# A minibinder against a Pacearchaeota CBS domain protein

The binder covered a mostly helical surface on a CBS domain-containing protein from Candidatus Pacearchaeota, where nonpolar side chains lie among serines and charged residues. Every structure and binding outcome described here was computed, and none was measured.

Target sequence: MKVSQIMKKAYVIDSTLSLKEAAKIMSHKKIGGLLVINKDKIVGIITEGDIISSMSKSNAQVSTAMTKRVLSVSPDAEVDEVAKLMCENKIKRIPVIDNGKLLGLVKITDILGKTNSVEEGEFFFN

Starting binder, 65 residues: MTYEELVKLSFEEFVEYAKRKLKEKPERDFFQLAVGFMEMKENNGKVSEETKKRMERAADKILSQ

The two are predicted to dock like this:
Amino acid sequence: MKVSQIMKKAYVIDSTLSLKEAAKIMSHKKIGGLLVINKDKIVGIITEGDIISSMSKSNAQVSTAMTKRVLSVSPDAEVDEVAKLMCENKIKRIPVIDNGKLLGLVKITDILGKTNSVEEGEFFFN
Amino acid sequence: MTYEELVKLSFEEFVEYAKRKLKEKPERDFFQLAVGFMEMKENNGKVSEETKKRMERAADKILSQ
């Protein structure tokens, strides 16, 4: 199964947004992570955990609390390969990028939620 | 701890409490409390009714057994 089949919409914010502003977006859209861009380049990812840890500095820019090393995968990557990469790097979210273009986001919980239905050629709904 | 005690924590106290509990309790519920705390501190202890309901639900999950 390829990550393109399970990836979800990724939401992006500018690196100059405050932590408070990012938290409001995450809360209203009910999402656990935002990709951070600067001049059209992905420069980080900000998560609910980052907001919790940095809430005393809520007026600071997201760049002060975000994870700056952002690994990515191609849409053609296999789900089990991506899960291994995420475990090895201790990351819970990974962007899906093709030729420099952001296509989506995969969470480890999306992969684990497929365990009963995920076999070659078989899906949870099908 | 009671809900009244929880909402009286400083930011620093809340962060330390969350660090102890995140392995046992859902991160999303702590996040909702963090959002509510930021709103309260900016508005002299006031939050919207919508935020208040989200905080109460999150606290119920965190404080329950």

On the target, this surface ran from Leu19 to His28 and from Glu48 to Asn59, and faced the binder's helices 2 and 3. Each candidate introduced changes into the running best, initially the starting binder, and was compared with it.

## The first turns of helix 3

R28V was predicted to be severely damaging. Binder Arg28 had lain against target Glu48 and formed a salt bridge with it. Valine is short and uncharged, and the loss of that pairing may explain why no reliable binding mode emerged.

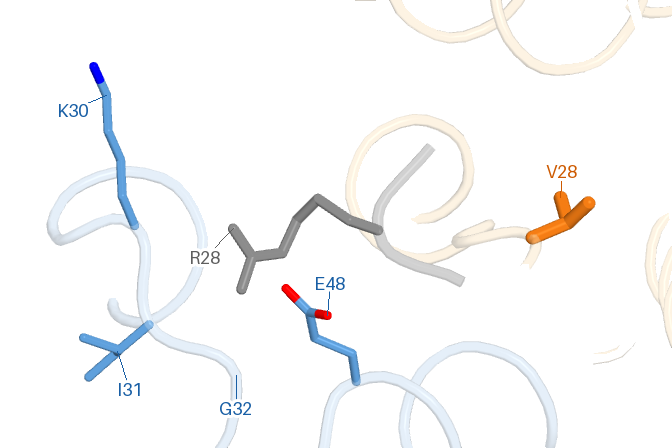
R28V overlaid on the earlier pose near target Glu48, with the old side chain gray, the new one orange and target residues blue. In every panel, a dashed line is a polar contact in that particular model; the text follows the consensus of the predictions, so the two can differ.

F31Y was also predicted to be highly damaging. Binder Phe31 had nestled among target Ala23, Met26, Ser27, Glu48, Ile51 and Ile52, whereas the tyrosine candidate could not be placed with confidence. This largely nonpolar pocket probably offered an added hydroxyl too little room or no suitable partner.

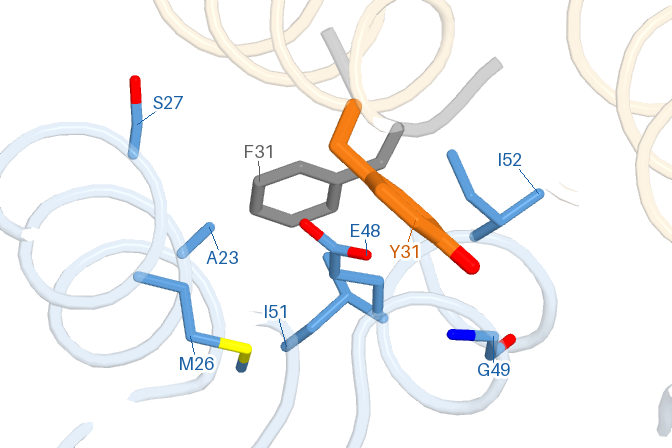
F31Y among target Ala23, Met26, Ser27, Glu48, Ile51 and Ile52.

## The rim near target Lys20 and Ser56

F11D+E42D was predicted to be advantageous and became the running best. In helix 2, binder Asp11 touched target Met55 and Ser56, as phenylalanine had. In helix 3, the shorter Asp42 kept the salt bridge to target Lys20, which binder Met38 now also reached. A shorter acid may have drawn the lysine closer, but neither change was tested alone.

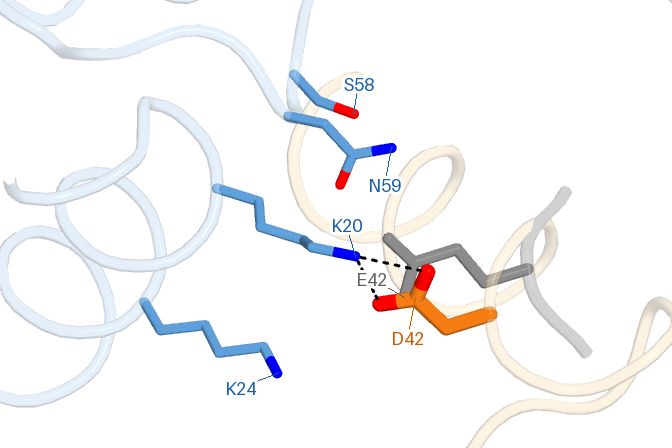
E42D with target Lys20, Lys24, Ser58 and Asn59.

## The patch around target Ile52 and Met55

For E12Y+F14I, the prediction was severe damage. In helix 2, binder Glu12 had only grazed target Ser56, while Phe14 had rested on target Met55. No dependable pose remained. Isoleucine may have covered the methionine less well than a flat ring, although the tyrosine could also have contributed.

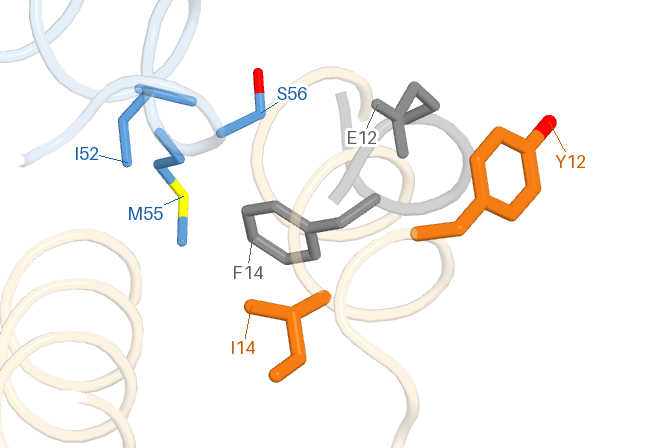
E12Y+F14I beside target Ile52, Met55 and Ser56.

F14A+A34L likewise proved very damaging in the prediction, leaving the binder's placement uncertain. Binder Ala34, in helix 3, had sat against target Ile52 and Met55. Both it and Phe14 bordered that methionine, but adding bulk at one position apparently could not make up for removing it at the other.

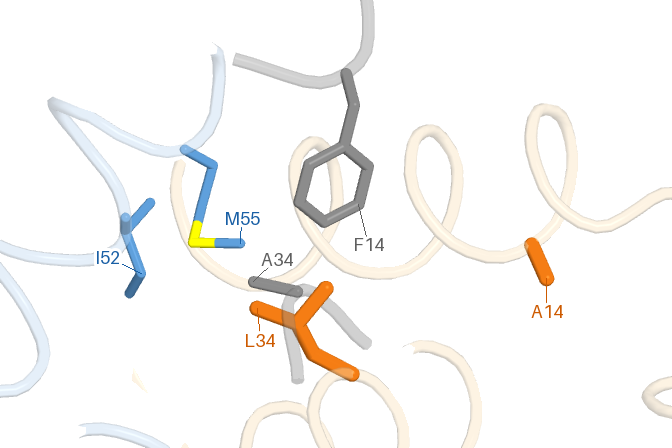
F14A+A34L next to target Ile52 and Met55.

A34I on its own was predicted to be strongly damaging. The alanine's contacts with target Ile52 and Met55 gave way to an unresolved pose. Although isoleucine suits nonpolar neighbors chemically, its branched side chain was probably too large for this close approach of helix to target.

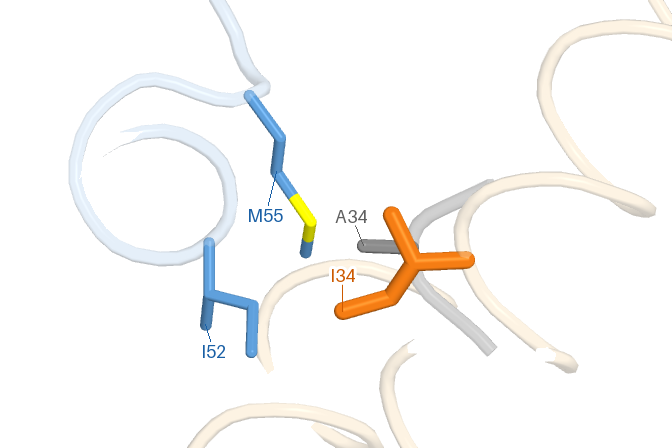
A34I facing target Ile52 and Met55.

D11A+A34S was predicted to be damaging, though more moderately. Binder Ala11 preserved the contacts with target Met55 and Ser56. Binder Ser34 kept Met55 but lost Ile52, and binder Val15 parted from Met55. A polar hydroxyl may have suited this greasy patch poorly, but its effect could not be separated from that of removing Asp11.

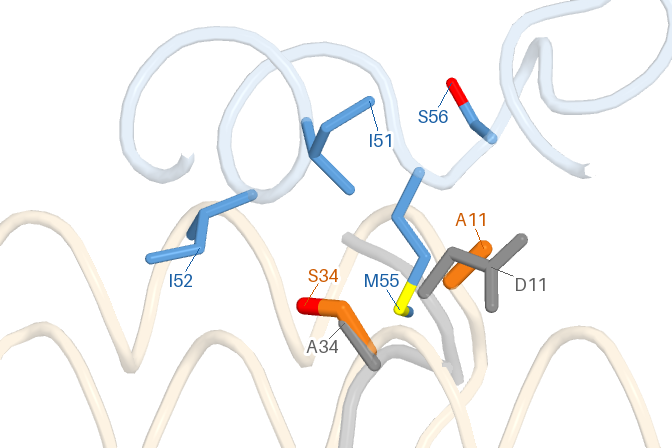
D11A+A34S with target Ile51, Ile52, Met55 and Ser56.

Severe damage was predicted for F14P+F31Y, which yielded no credible complex. It repeated the tyrosine that had been harmful alone in the pocket by target Ile51. It also replaced the binder ring on target Met55 with proline, which lacks a backbone amide hydrogen and may have distorted helix 2.

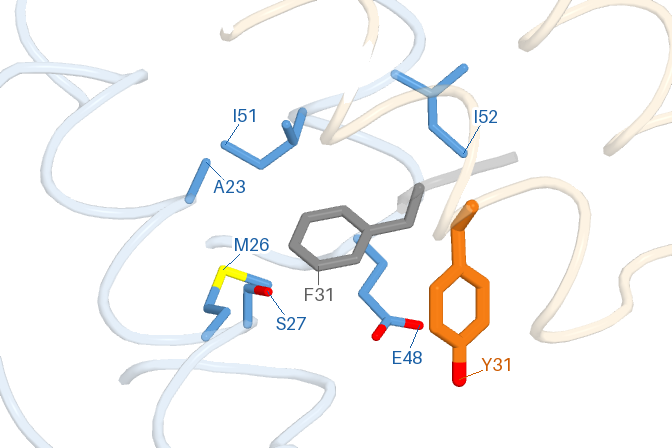
F31Y overlaid on the earlier pose, among target Ala23, Met26, Ser27, Glu48, Ile51 and Ile52.

V15W was predicted to be heavily damaging. Binder Val15 had provided a compact contact from helix 2 to target Met55. With tryptophan there, the binder found no settled position, suggesting that the large indole did not fit between the chains.

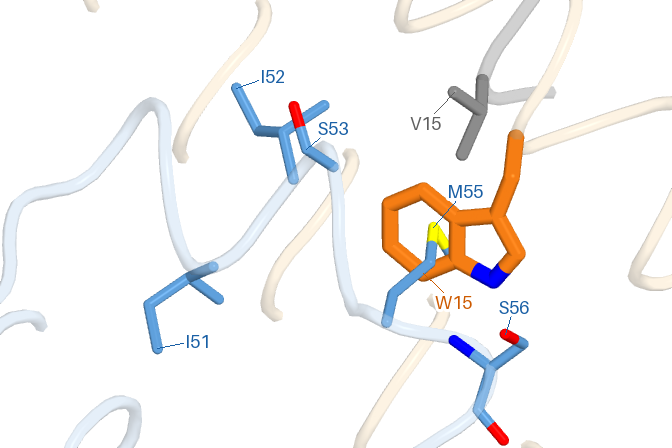
V15W overlaid on the earlier pose near target Ile52, Met55 and Ser56.

F31L+A34I was predicted to be very damaging, despite retaining a pose. Binder Leu31 reached most of the phenylalanine's partners but missed target Ile52, while Ile34 touched Ile52 and Met55 as alanine had. Binder Arg28 lost its salt bridge to target Glu48, and binder Gln32 its hydrogen bond to target Ser27. The altered packing may have unseated these polar pairs; since A34I was harmful alone, the leucine's share was unclear.

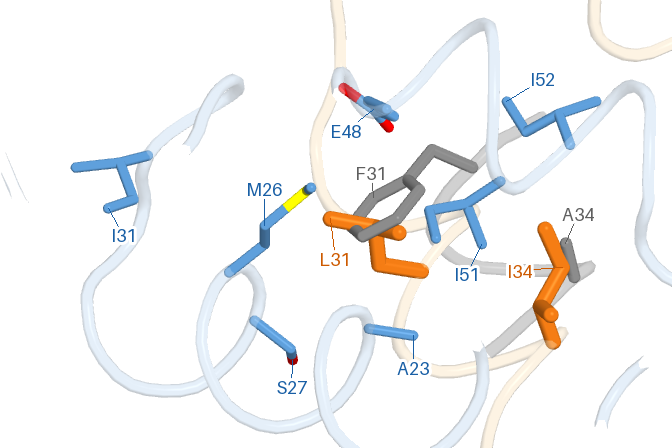
F31L+A34I with target Ala23, Met26, Ser27, Glu48, Ile51 and Ile52.

A18F+A34Y was also computed to be severely damaging, and it shifted the pose. Binder Ala18 had skimmed target Ile52, but Phe18 made no lasting target contact. Binder Tyr34 left Ile52 for Ile51, stayed on Met55 and hydrogen-bonded to its backbone. Binder Lys19 and Phe30 moved onto Met55, while Asp11 and Phe14 lost their target contacts. The added bulk seemed to force an arrangement that the new interactions could not pay for.

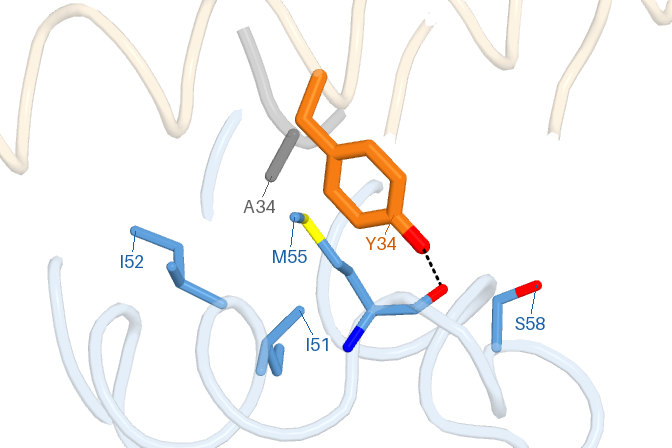
A34Y among target Ile51, Ile52, Met55 and Ser58.

E12D+F14M was predicted to be strongly damaging and gave no trustworthy pose. Binder position 12, at the fringe by target Ser56, kept its charge, while the ring on target Met55 became a flexible chain. Losing the ring seemed the likelier cause, although aspartate can also weaken a helix.

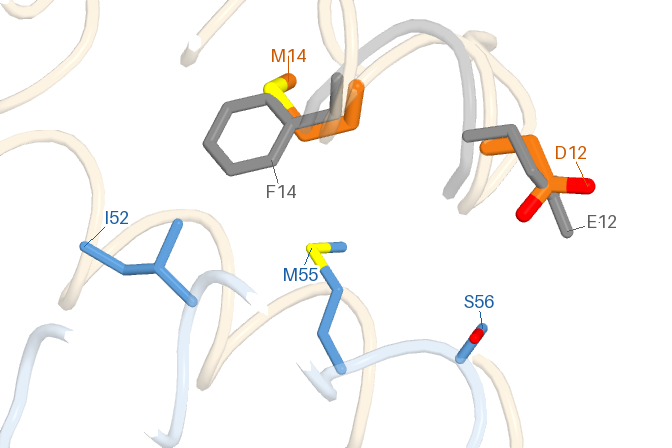
E12D+F14M near target Ile52, Met55 and Ser56.

## Helix 3 and the loop before it

E27I was predicted to be advantageous and was carried forward as the running best. Binder Glu27 had placed a negative charge close to target Glu48. Isoleucine instead lay against Glu48 and Ile52, plausibly relieving repulsion while covering nonpolar surface. Binder Val15 moved from target Met55 to Ile52, and binder Val35 lost a contact with target Ala23.

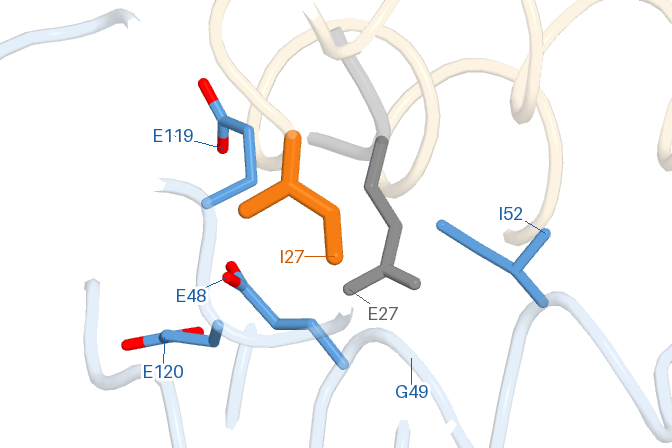
E27I with target Glu48, Gly49, Ile52, Glu119 and Glu120.

The prediction for F30H+F37K was severe damage, with no convincing placement. Binder Phe30 had only brushed target Ile52, and Phe37 had leaned on target Met55. Polar or charged replacements probably suited these neighbors poorly and may also have loosened the binder's own core.

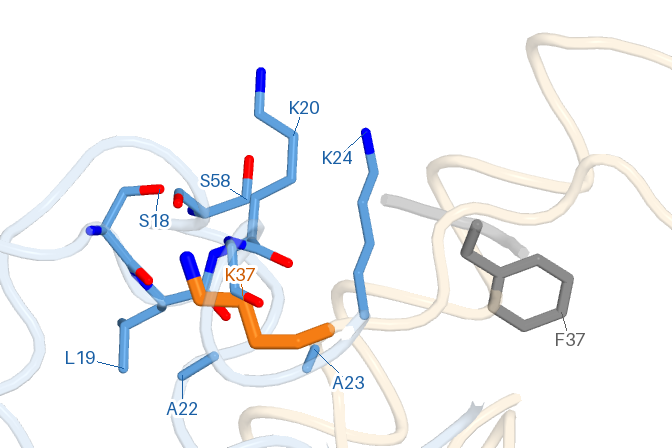
F37K overlaid on the earlier pose near target Leu19, Lys20, Ala23 and Ser58.

F31L+A34L was predicted to be highly damaging, and its binding mode was uncertain. It removed the binder ring from the pocket by target Met26 and Ile51 and enlarged the residue facing Ile52 and Met55. As with F31L+A34I, moving bulk along the helix apparently did not reproduce the original fit.

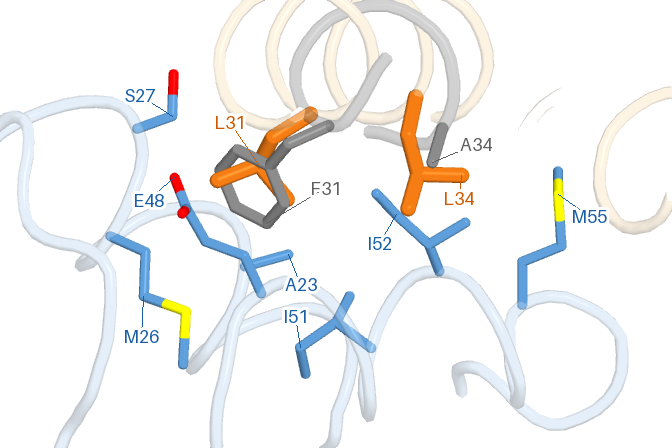
F31L+A34L with target Ala23, Met26, Ser27, Ile51, Ile52 and Met55.

E24P+K25E was predicted to be severely damaging. Neither binder loop residue had touched the target consistently, so the contacts did not explain the loss of a reliable pose. Proline or the charge reversal may have altered the turn into helix 3.

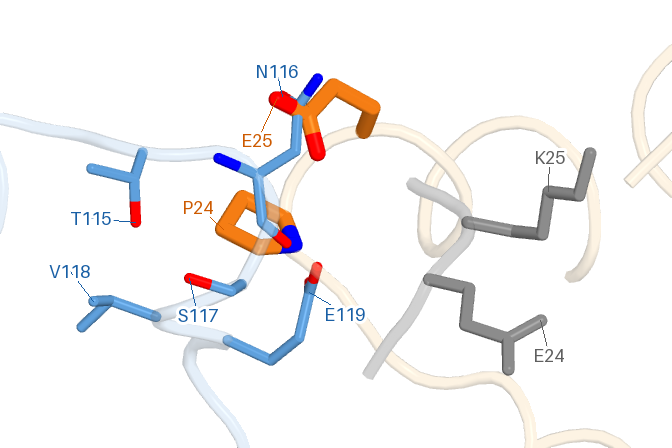
E24P+K25E overlaid on the earlier pose near target Thr115 to Glu119.

## The whole interface

The best design overall carried F11D+E27I+E42D. It was predicted to be a large improvement on the starting binder, and its interface was modelled with confidence.

Final binder: MTYEELVKLSDEEFVEYAKRKLKEKPIRDFFQLAVGFMEMKDNNGKVSEETKKRMERAADKILSQ

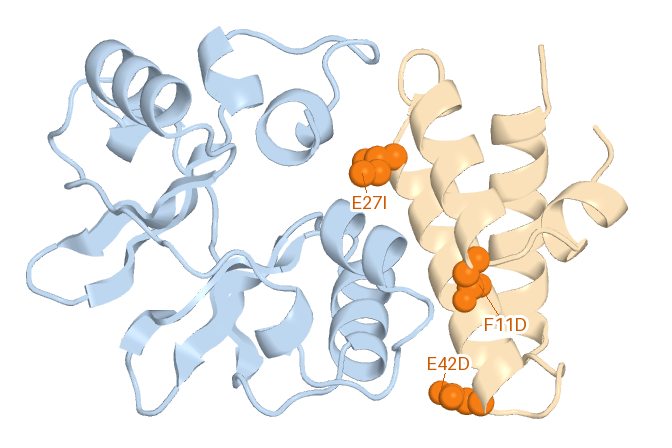
The final complex, with the target pale blue, the binder pale orange and side chains that differ from the start as orange spheres.

The predictions favored a closely fitted nonpolar center: binder Phe31 in the pocket lined by target Ala23, Met26, Ile51 and Ile52, a small Ala34 against Ile52 and Met55, and a compact Val15 nearby. Binder Phe14, Phe37 and Met38 surrounded target Met55, although the two rings were only replaced alongside other changes and Met38 was never varied.

Beside target Glu48, the predictions preferred a nonpolar residue to an acid at binder position 27. They also favored keeping Arg28, even though its salt bridge was not among the final contacts. At the rim, binder Gln32 hydrogen-bonded to target Ser27, Asp42 paired with target Lys20, and Asp11 lay by Met55 and Ser56, the two aspartates having been favored as a pair.

The predictions argued against a hydroxyl on the ring at binder position 31, extra bulk at 15 or 34, and loss of the rings at 14 and 37. They also called for caution in the loop before helix 3, even where it made no steady contact with the target.